# Remodeling a minibinder against inactive phospholipase C-like protein 1

The starting design was a 74-residue minibinder built from two helices, and it had no reliably predicted position on its target. That target was inactive phospholipase C-like protein 1 from Panpulmonata, or possibly a single domain of it.

Target sequence: MFVFCFLTPVERVLAELGQGTPLYKVKSPTKMLERTFFLDMKNMCLYYDGSKKKNRDTSIRISKIREVREGEKDFSKKLKDLEKNLCFLLILGSTQRALCMMAEKQTTRDKWVRGLRYAIQMEQLAEQRNETDRYPFGVGFSIFQLR

Starting design: MELRREAEEFLRRLRGELERYLKEVSKEVREVASKASSKRVADDIKFAYEIFAERIYKALRRFAERFMELVERQ

Predicted starting complex, target first:
Amino acid sequence: MFVFCFLTPVERVLAELGQGTPLYKVKSPTKMLERTFFLDMKNMCLYYDGSKKKNRDTSIRISKIREVREGEKDFSKKLKDLEKNLCFLLILGSTQRALCMMAEKQTTRDKWVRGLRYAIQMEQLAEQRNETDRYPFGVGFSIFQLR
Amino acid sequence: MELRREAEEFLRRLRGELERYLKEVSKEVREVASKASSKRVADDIKFAYEIFAERIYKALRRFAERFMELVERQ
């Protein structure tokens, strides 16, 4: 029996984010909704309040997220009166709208930023691989697929 | 029993040394990225390191699993 089996640092973050995290969904500087968020790496989605059901209001596909931005780097007025180091934003691709979240601790915020950036890049690499398969003669081969 | 314990101690030390080394490399990668002329380049540099580090940890895990399998067959 091998006692020394371990998760990688990223695997540990992803496992934690998959177990559910209380975060505040920021509607405005004065209105927040507490939700439990889950990062589902199997289905490549982010959902909240328990179920992975097909309700659009409770699930966001990772492929729809263009960018994760730390609150300190957001220049909009949405986070004006909030502790920006507890916040992060999801920039959604089709409308460029941002979903803003606030964590209870910066360490929790940082784990979400790290985990979501990893998930987004893995989804983008999978999409690039599919484009490469559409051009089997090597055209469109990307060095990012080798990283 | 003596070989198994020595092997486990060796693997713990190896993981610890690797973790310390990768933390130092991470600092250097962040420093290089902070000098990038664009956010896109900085982000690509950081992600390249993330992937590199993940591959190293997975390689260590594969080695450790095989190493212990051989030790246990004794």
């Amino acid at each position: 029996m091998f006692v020394f089996c371990f998760l990688t640092p990223v695997e540990r973050v992803l496992a934690e984010l998959g177990q559910g995290t209380p975060l505040y969904k920021v509607k405005s500087p004065t209105k927040m909704l507490e939700r439990t968020f889950f990062l589902d790496m199997k289905n490549m989605c982010l959902y909240y309040d328990g179920s992975k059901k097909k309700n659009r209001d409770t699930s966001i596909r990772i492929s729809k997220i263009r960018e994760v931005r730390e609150g300190e780097k957001d220049f909009s007025k949405k986070l004006k009166d909030l502790e920006k180091n507890l916040c992060f934003l999801l920039i959604l691709g089709s409308t460029q709208r941002a979903l803003c979240m606030m964590a209870e601790k910066q360490t929790t915020r940082d784990k979400w930023v790290r985990g979501l950036r990893y998930a987004i890049q893995m989804e983008q690499l999978a999409e690039q691989r599919n484009e490469t398969d559409r051009y089997p003669f090597g055209v469109g081969f990307s060095i990012f697929q080798l990283r | 029993m003596e070989l198994r314990r020595e092997a486990e101690e060796f693997l713990r030390r190896l993981r610890g040394e690797l973790e310390r080394y990768l933390k130092e490399v991470s600092k250097e990668v962040r420093e290089v990225a902070s000098k990038a002329s664009s956010k896109r380049v900085a982000d690509d540099i950081k992600f390249a390191y993330e992937i590199f580090a993940e591959r190293i940890y997975k390689a260590l895990r594969r080695f450790a699993e095989r190493f212990m399998e051989l030790v246990e067959r004794q």

Plausible as they may be, all structures and binding effects here were computed, not measured. Each round was compared with the baseline, the best design up to that point.

## Round 1: R15W, R55M, R61V

R15W, R55M and R61V were predicted to make the binder less sticky toward the target. They replaced arginines on both helices with hydrophobic side chains. Neither design docked convincingly, so no contacts explained the decline, and the starting design remained the baseline.

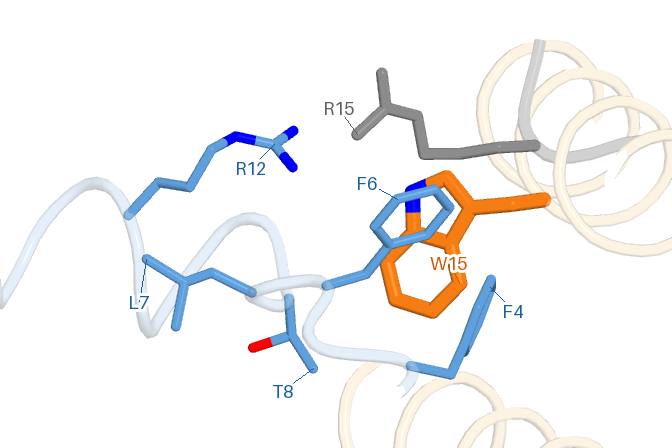
R15W near target Phe4, Phe6, Leu7, Thr8 and Arg12, with the old side chain gray, the new one orange and target residues blue. In every panel, a dashed line is a polar contact in that particular model; a bond that most other predictions lack is treated as absent in the text.

## Round 2: K39D

Following K39D, the complex was predicted to be more stable. The binder now settled into a definite position, with Asp39 on its second helix just grazing target Lys73. Reversing the charge may have eased repulsion from that lysine, though so light a contact was thin evidence. K39D entered the baseline.

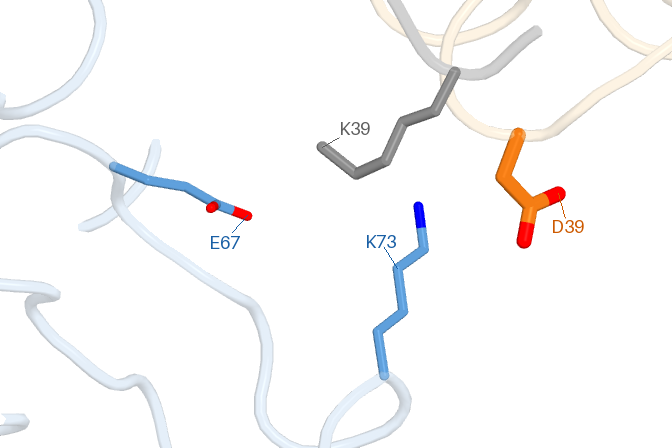
K39D with target Glu67 and Lys73.

## Round 3: E54N

Relative to the baseline, E54N gave a much poorer predicted binder and was dropped. Glu54, on the second helix, had hydrogen-bonded to target Thr8 and rested against Thr8 and Val10, despite the like charge of target Glu11 nearby. Asparagine removed that charge and shortened the side chain, but the variant could not be placed reliably, leaving the cause unclear.

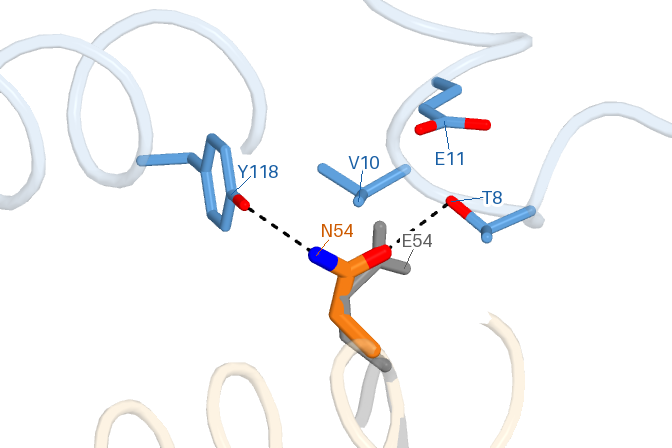
E54N with target Thr8, Val10, Glu11 and Tyr118.

## Round 4: E6R

The E6R variant showed essentially unchanged predicted binding. Neither glutamate nor arginine at this first-helix position kept in contact with the target, which probably explained why a charge reversal mattered so little. The baseline stood.

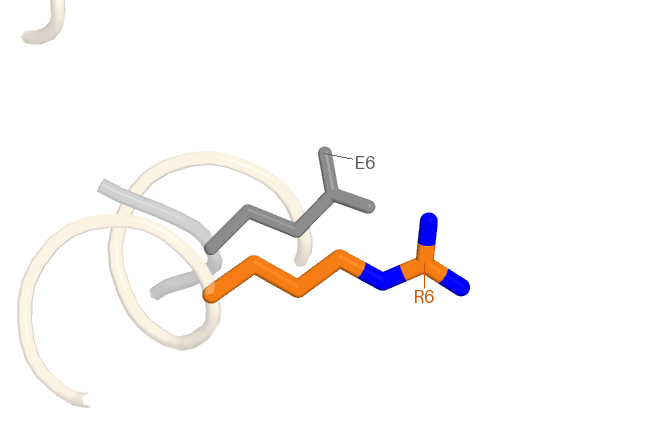
E6R, with no target residue close enough to be drawn.

## Round 5: R12Q, E50F

With R12Q and E50F, the design was likely a far poorer binder than the baseline. Binder Arg12 had leaned on target Phe4, while Glu50 had lain against target Val10 and formed a salt bridge with Arg114. The variant had no dependable placement, and neither substitution could yet be singled out. Both were dropped.

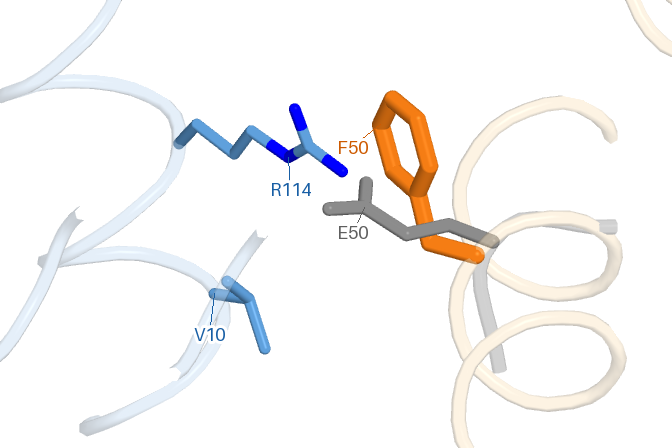
E50F with target Val10 and Arg114.

## Round 6: R12Q, R55A, E65Q

When R12Q, R55A and E65Q were modeled, the complex was largely unaffected. Binder Gln12 met target Phe4 as arginine had, position 55 stayed off the interface, and Gln65 gave up only a glancing touch on Phe4. Elsewhere, binder Arg15 lost its hydrogen bond to the target Leu7 backbone and Glu54 its packing against Thr8, at no evident net cost. The baseline was unchanged.

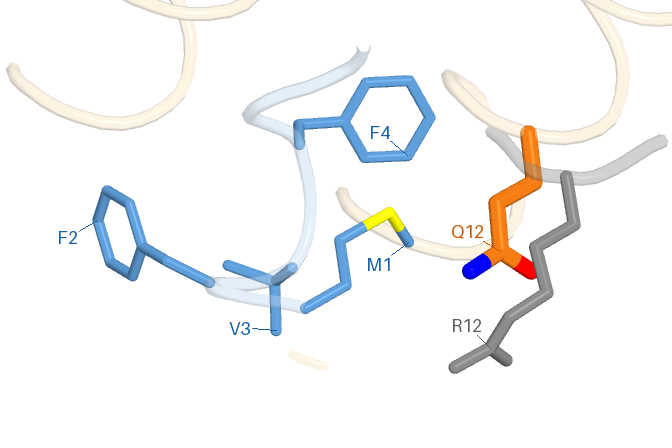
R12Q with target Met1, Phe2, Val3 and Phe4.

## Round 7: E50F

On its own, E50F was predicted to make the binder far less sticky, and it was not kept. Phenylalanine could not reproduce the glutamate's salt bridge to target Arg114, and no clear binding position emerged. This baseline apparently relied on that bridge or could not accommodate the ring, which would be enough to account for round 5.

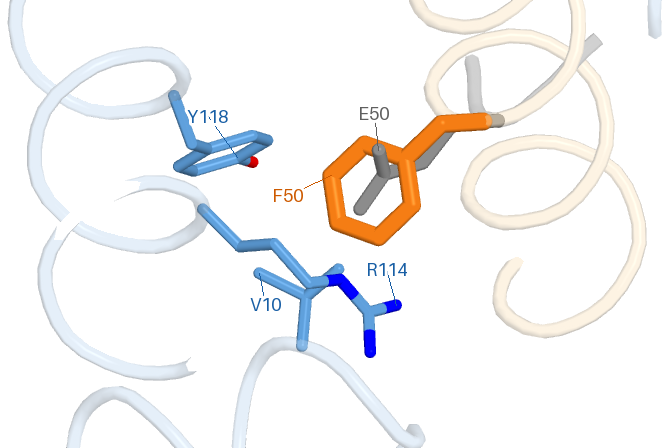
E50F with target Val10, Arg114 and Tyr118.

## Round 8: A48I, E54R, Y57W

Following A48I, E54R and Y57W, the predicted complex was much less stable, and all were discarded. Binder Ala48 had made no lasting contact, but Glu54 and Tyr57 had together covered target Thr8, Pro9 and Val10. Larger side chains may have crowded this stretch, although the variant's position was too uncertain to tell.

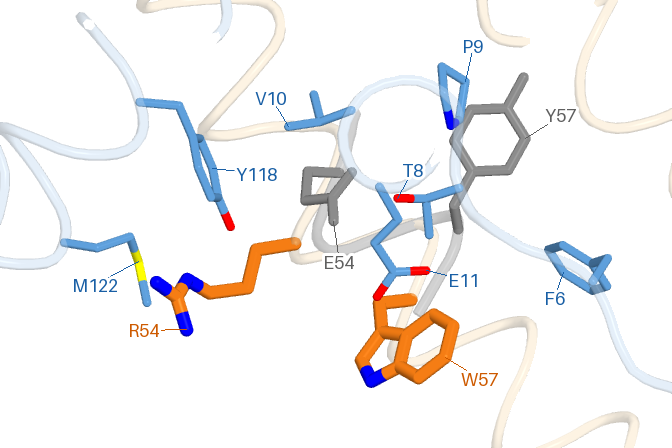
E54R and Y57W laid onto the earlier design's pose, near target Thr8, Pro9, Val10 and Glu11.

## Round 9: R4F, R15V, D44M

Against the baseline, R4F, R15V and D44M produced a much poorer predicted binder and were set aside. Binder Arg4 had packed against target Phe2 and hydrogen-bonded to its backbone. Arg15 had rested on target Phe6 and bonded to the Leu7 backbone, while Asp44 had no steady partner. The new side chains could not supply those bonds, but with no credible docking, the cause stayed open.

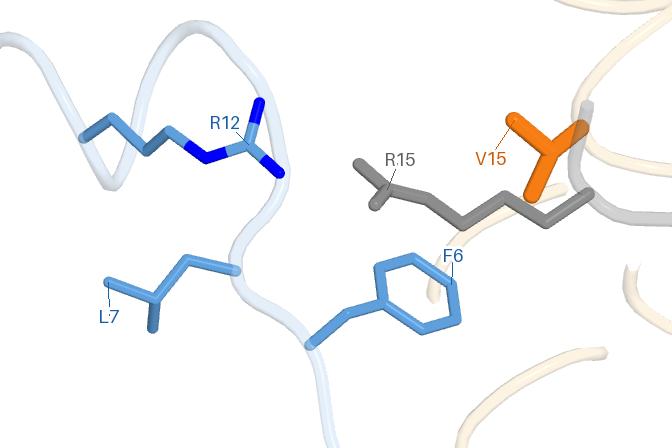
R15V laid onto the earlier design's pose, near target Phe6, Leu7 and Arg12.

## Round 10: E50F, F67L

The E50F and F67L variant showed far poorer predicted binding and was rejected. Binder Phe67 had stayed clear of the target, and trimming it did not offset the exchange of Glu50, the partner of target Arg114. As with E50F alone, the binder found no well-defined position.

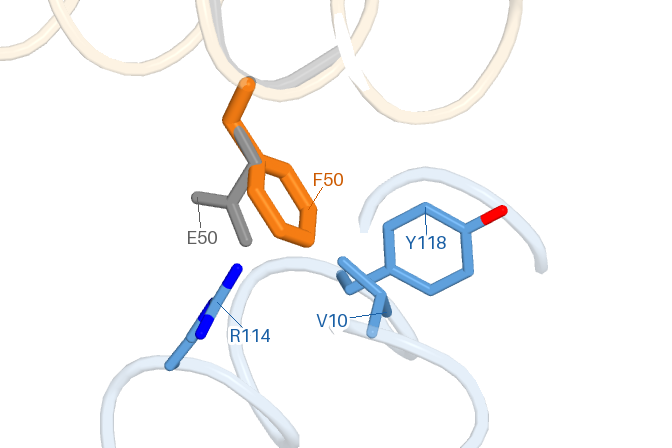
E50F laid onto the earlier design's pose, near target Val10, Arg114 and Tyr118.

## Round 11: D44E, F47I, E50Q

D44E, F47I and E50Q together likely made a poorer binder than the baseline, which stood. Binder Phe47 had lain against target Tyr118 and Gln121, whereas Ile47 met Arg117 and Gln121. Gln50 retained Val10 and reached Tyr118, but held Arg114 by a hydrogen bond instead of a salt bridge. Glu44 made no steady contact.

Binder Asp43 gained a salt bridge to target Arg117, while Ala64 left target Phe4. Losing the ring or the charge could each have contributed to the decline.

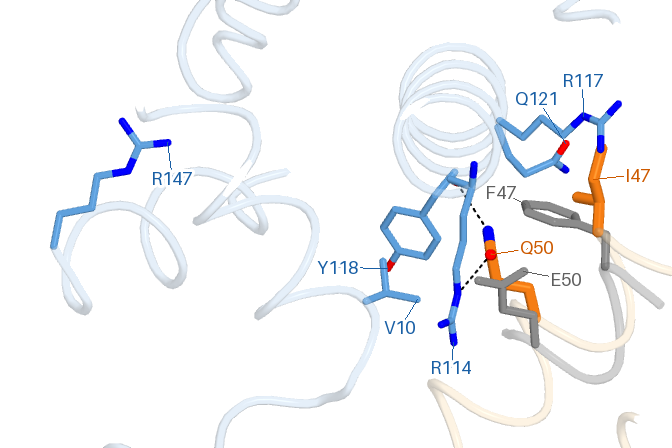
E50Q and F47I with target Val10, Arg114, Arg117, Tyr118 and Gln121.

## Round 12: D43S

When D43S was modeled, the complex was destabilized, so the baseline kept its aspartate. Binder Asp43 had formed a salt bridge with target Lys73. In this setting the short, neutral serine found no replacement partner, the likely reason for the loss.

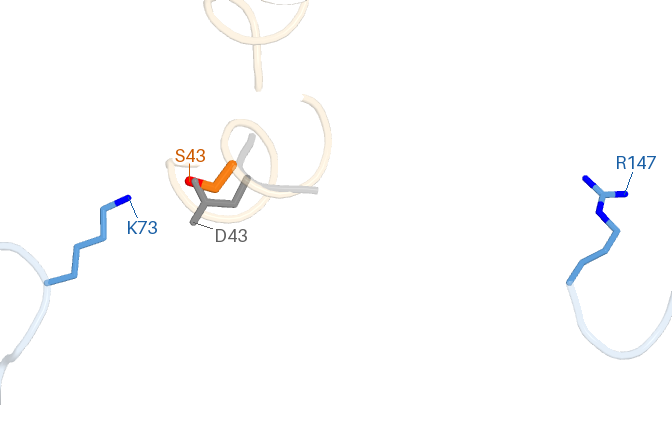
D43S with target Lys73 and Arg147.

## Round 13: F47E

F47E was predicted to leave the binder much less sticky and was discarded. The ring of binder Phe47 had sat against target Tyr118 and Gln121, and with glutamate there the docking became unreliable. Even with target Arg117 nearby, this site seemed to need a broad nonpolar surface more than a negative charge.

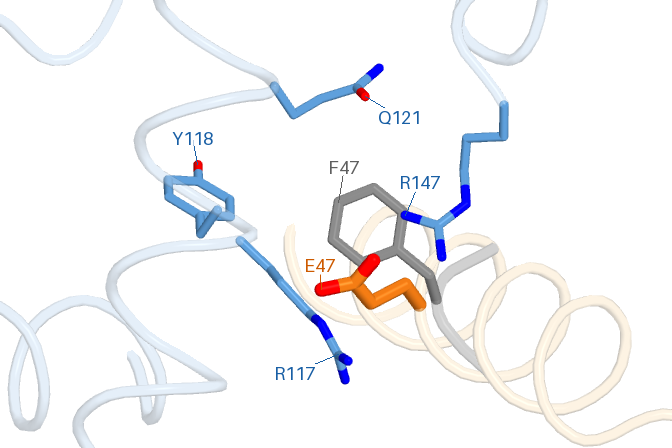
F47E laid onto the earlier design's pose, near target Arg117, Tyr118 and Gln121.

## Round 14: V32I, E54N

Following V32I and E54N, the complex was computed to be far less stable, and neither was kept. Val32, on the binder's first helix, had no regular contact with the target. Enlarging it did not compensate for replacing Glu54 beside target Thr8 and Val10, and the placement was as uncertain as in round 3.

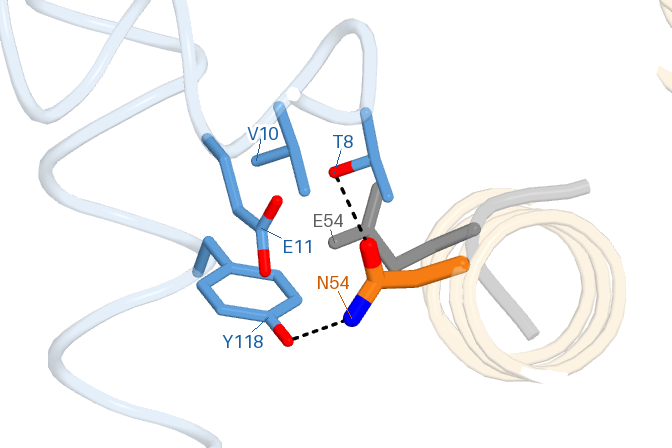
E54N with target Thr8, Val10, Glu11 and Tyr118.

## Round 15: E8Q, R15Q, F47V

Relative to the baseline, E8Q, R15Q and F47V yielded a poorer predicted binder and were dropped. Binder Gln8 kept its contact with target Phe2, and Gln15 stayed on Phe6 without the bond to the Leu7 backbone. Val47, like isoleucine earlier, exchanged target Tyr118 for Arg117 while retaining Gln121.

The whole binder shifted: Asp43 formed a salt bridge with target Arg117, Ile51 reached Met122, and Leu60 left Phe6. The result again suggested a preference for the ring at position 47, without isolating it.

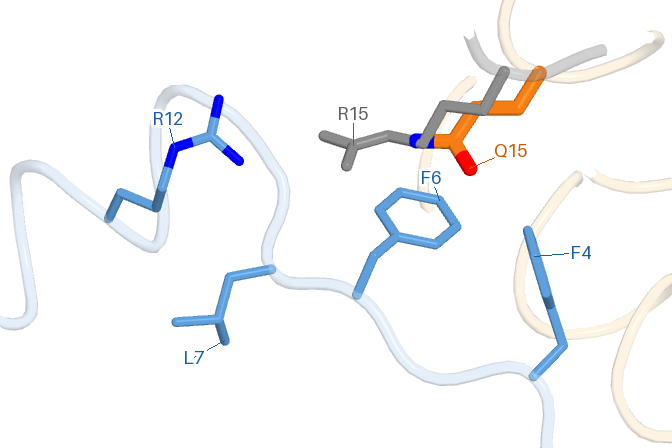
R15Q with target Phe4, Phe6, Leu7 and Arg12.

## Round 16: R15L, D43S, E50F

The variant combining R15L, D43S and E50F showed better predicted binding and became the baseline. Binder Leu15 gave up the Leu7 backbone bond but touched both target Phe4 and Phe6, and it removed a positive charge beside target Arg12. Ser43 traded the Lys73 salt bridge for hydrogen bonds to target Glu70 and Arg117. Phe50 lay against Val10 and Arg114.

Binder Arg40 and Asp44 gained salt bridges to target Glu67 and Arg117, respectively, although Arg40 also neared the like-charged Arg69 and Phe47 left Gln121. D43S and E50F had each been unfavorable alone, so the gain appeared to depend on the combination, perhaps because new polar contacts made the old bridges dispensable.

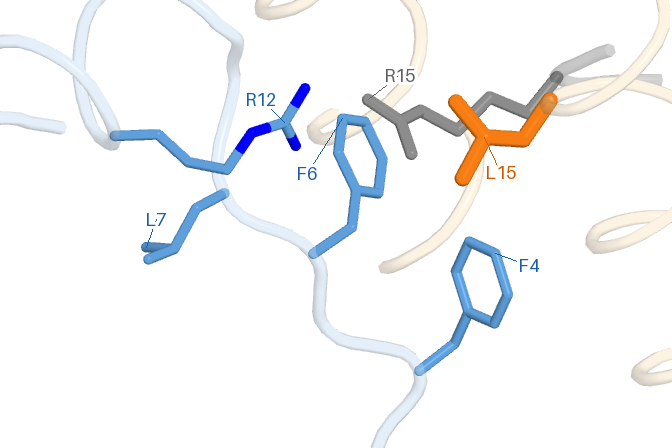
R15L with target Phe4, Phe6, Leu7 and Arg12.

## Round 17: R12V, R61Q

With R12V and R61Q, the design was likely a far poorer binder than the new baseline, and both were rejected. Binder Arg12 had contacted target Phe4. Arg61 had packed against target Phe6, hydrogen-bonded to its backbone and formed a salt bridge with Glu11. Glutamine could not make that bridge, but the variant lacked a trustworthy placement and the two effects could not be separated.

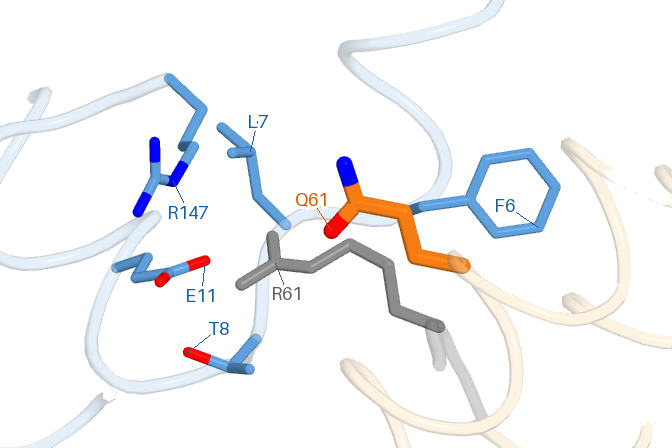
R61Q with target Phe6, Leu7, Thr8 and Glu11.

## Round 18: R61L

When R61L was modeled, the complex was strongly destabilized, and the baseline stood. Leucine could offer neither the hydrogen bond to the target Phe6 backbone nor the salt bridge to Glu11, and the binder no longer docked consistently. The arginine's charged tip therefore seemed important, in keeping with the earlier variants carrying valine or glutamine here.

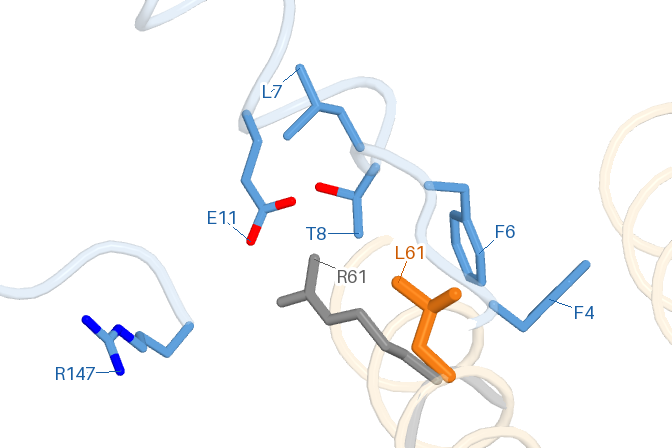
R61L laid onto the earlier design's pose, near target Phe4, Phe6 and Glu11.

## Round 19: R30D, E54N

R30D and E54N were predicted to make the binder much stickier, and both were kept. Asp30, on the first helix, made no steady contact but removed a positive charge near target Arg114. Asn54 preserved the Thr8 hydrogen bond, packed against target Pro9 and Val10, and bonded to the Val10 backbone, with no like charge facing Glu11.

Binder Asp39 also gained a bond to the target Lys73 backbone, Phe47 reached Arg114 and Phe50 reached Pro9, while Lys58 lost its hydrogen bond to Tyr118. Relief of repulsion at both sites plausibly helped. Since E54N had been very unfavorable earlier, any benefit from it apparently required R30D, the round 16 substitutions, or both.

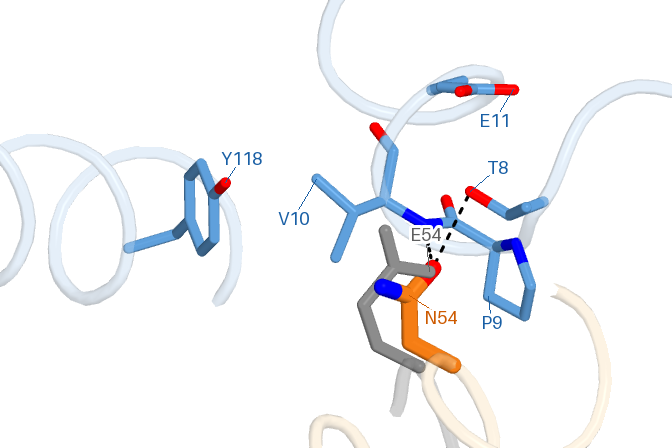
E54N with target Thr8, Pro9, Val10, Glu11 and Tyr118.

## The final design

The best design overall came from round 19 and carried R15L, R30D, K39D, D43S, E50F and E54N. Its interface was confidently modeled, and its predicted binding was far better than that of the starting design.

Final design: MELRREAEEFLRRLLGELERYLKEVSKEVDEVASKASSDRVASDIKFAYFIFANRIYKALRRFAERFMELVERQ

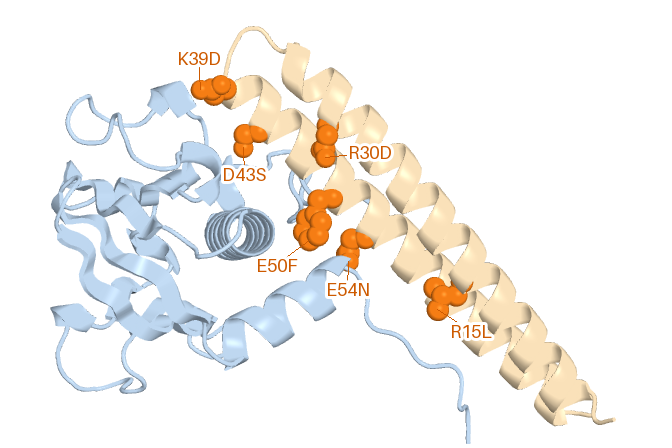
The whole final complex, with the target pale blue, the binder pale orange and side chains that differ from the start as orange spheres.

## What the predictions favored

Along the target's N-terminal loop, the predictions favored nonpolar cover. Binder Leu11, Leu15, Tyr57, Leu60, Ala64 and Met68 collectively met target Phe2, Phe4 and Phe6, although most were never varied. Beside them, position 61 called for arginine, able to reach both the target Phe6 backbone and Glu11.

At the center, the models preferred an aromatic ring at binder position 47, against target Arg114, Arg117, Tyr118 and Gln121. In the final context they also favored phenylalanine at 50, against target Pro9, Val10, Val13 and Arg114, and a compact, neutral hydrogen-bonding residue at 54, beside Thr8 and Val10.

Near the start of the second helix, the favored contacts were polar. Binder Asp39 bonded to the backbone of target Glu72 and Lys73, and Ser43 to Glu70 and Arg117. Binder Arg40, Asp44 and Lys46 formed salt bridges with target Glu67, Arg117 and Glu70, respectively.

The predictions argued against replacing Arg61, shrinking or charging Phe47, and placing positive charge at binder position 39 or, less certainly, 30. They also discouraged adopting D43S, E50F or E54N in isolation: each lowered predicted binding when tried alone and was favored only alongside other substitutions.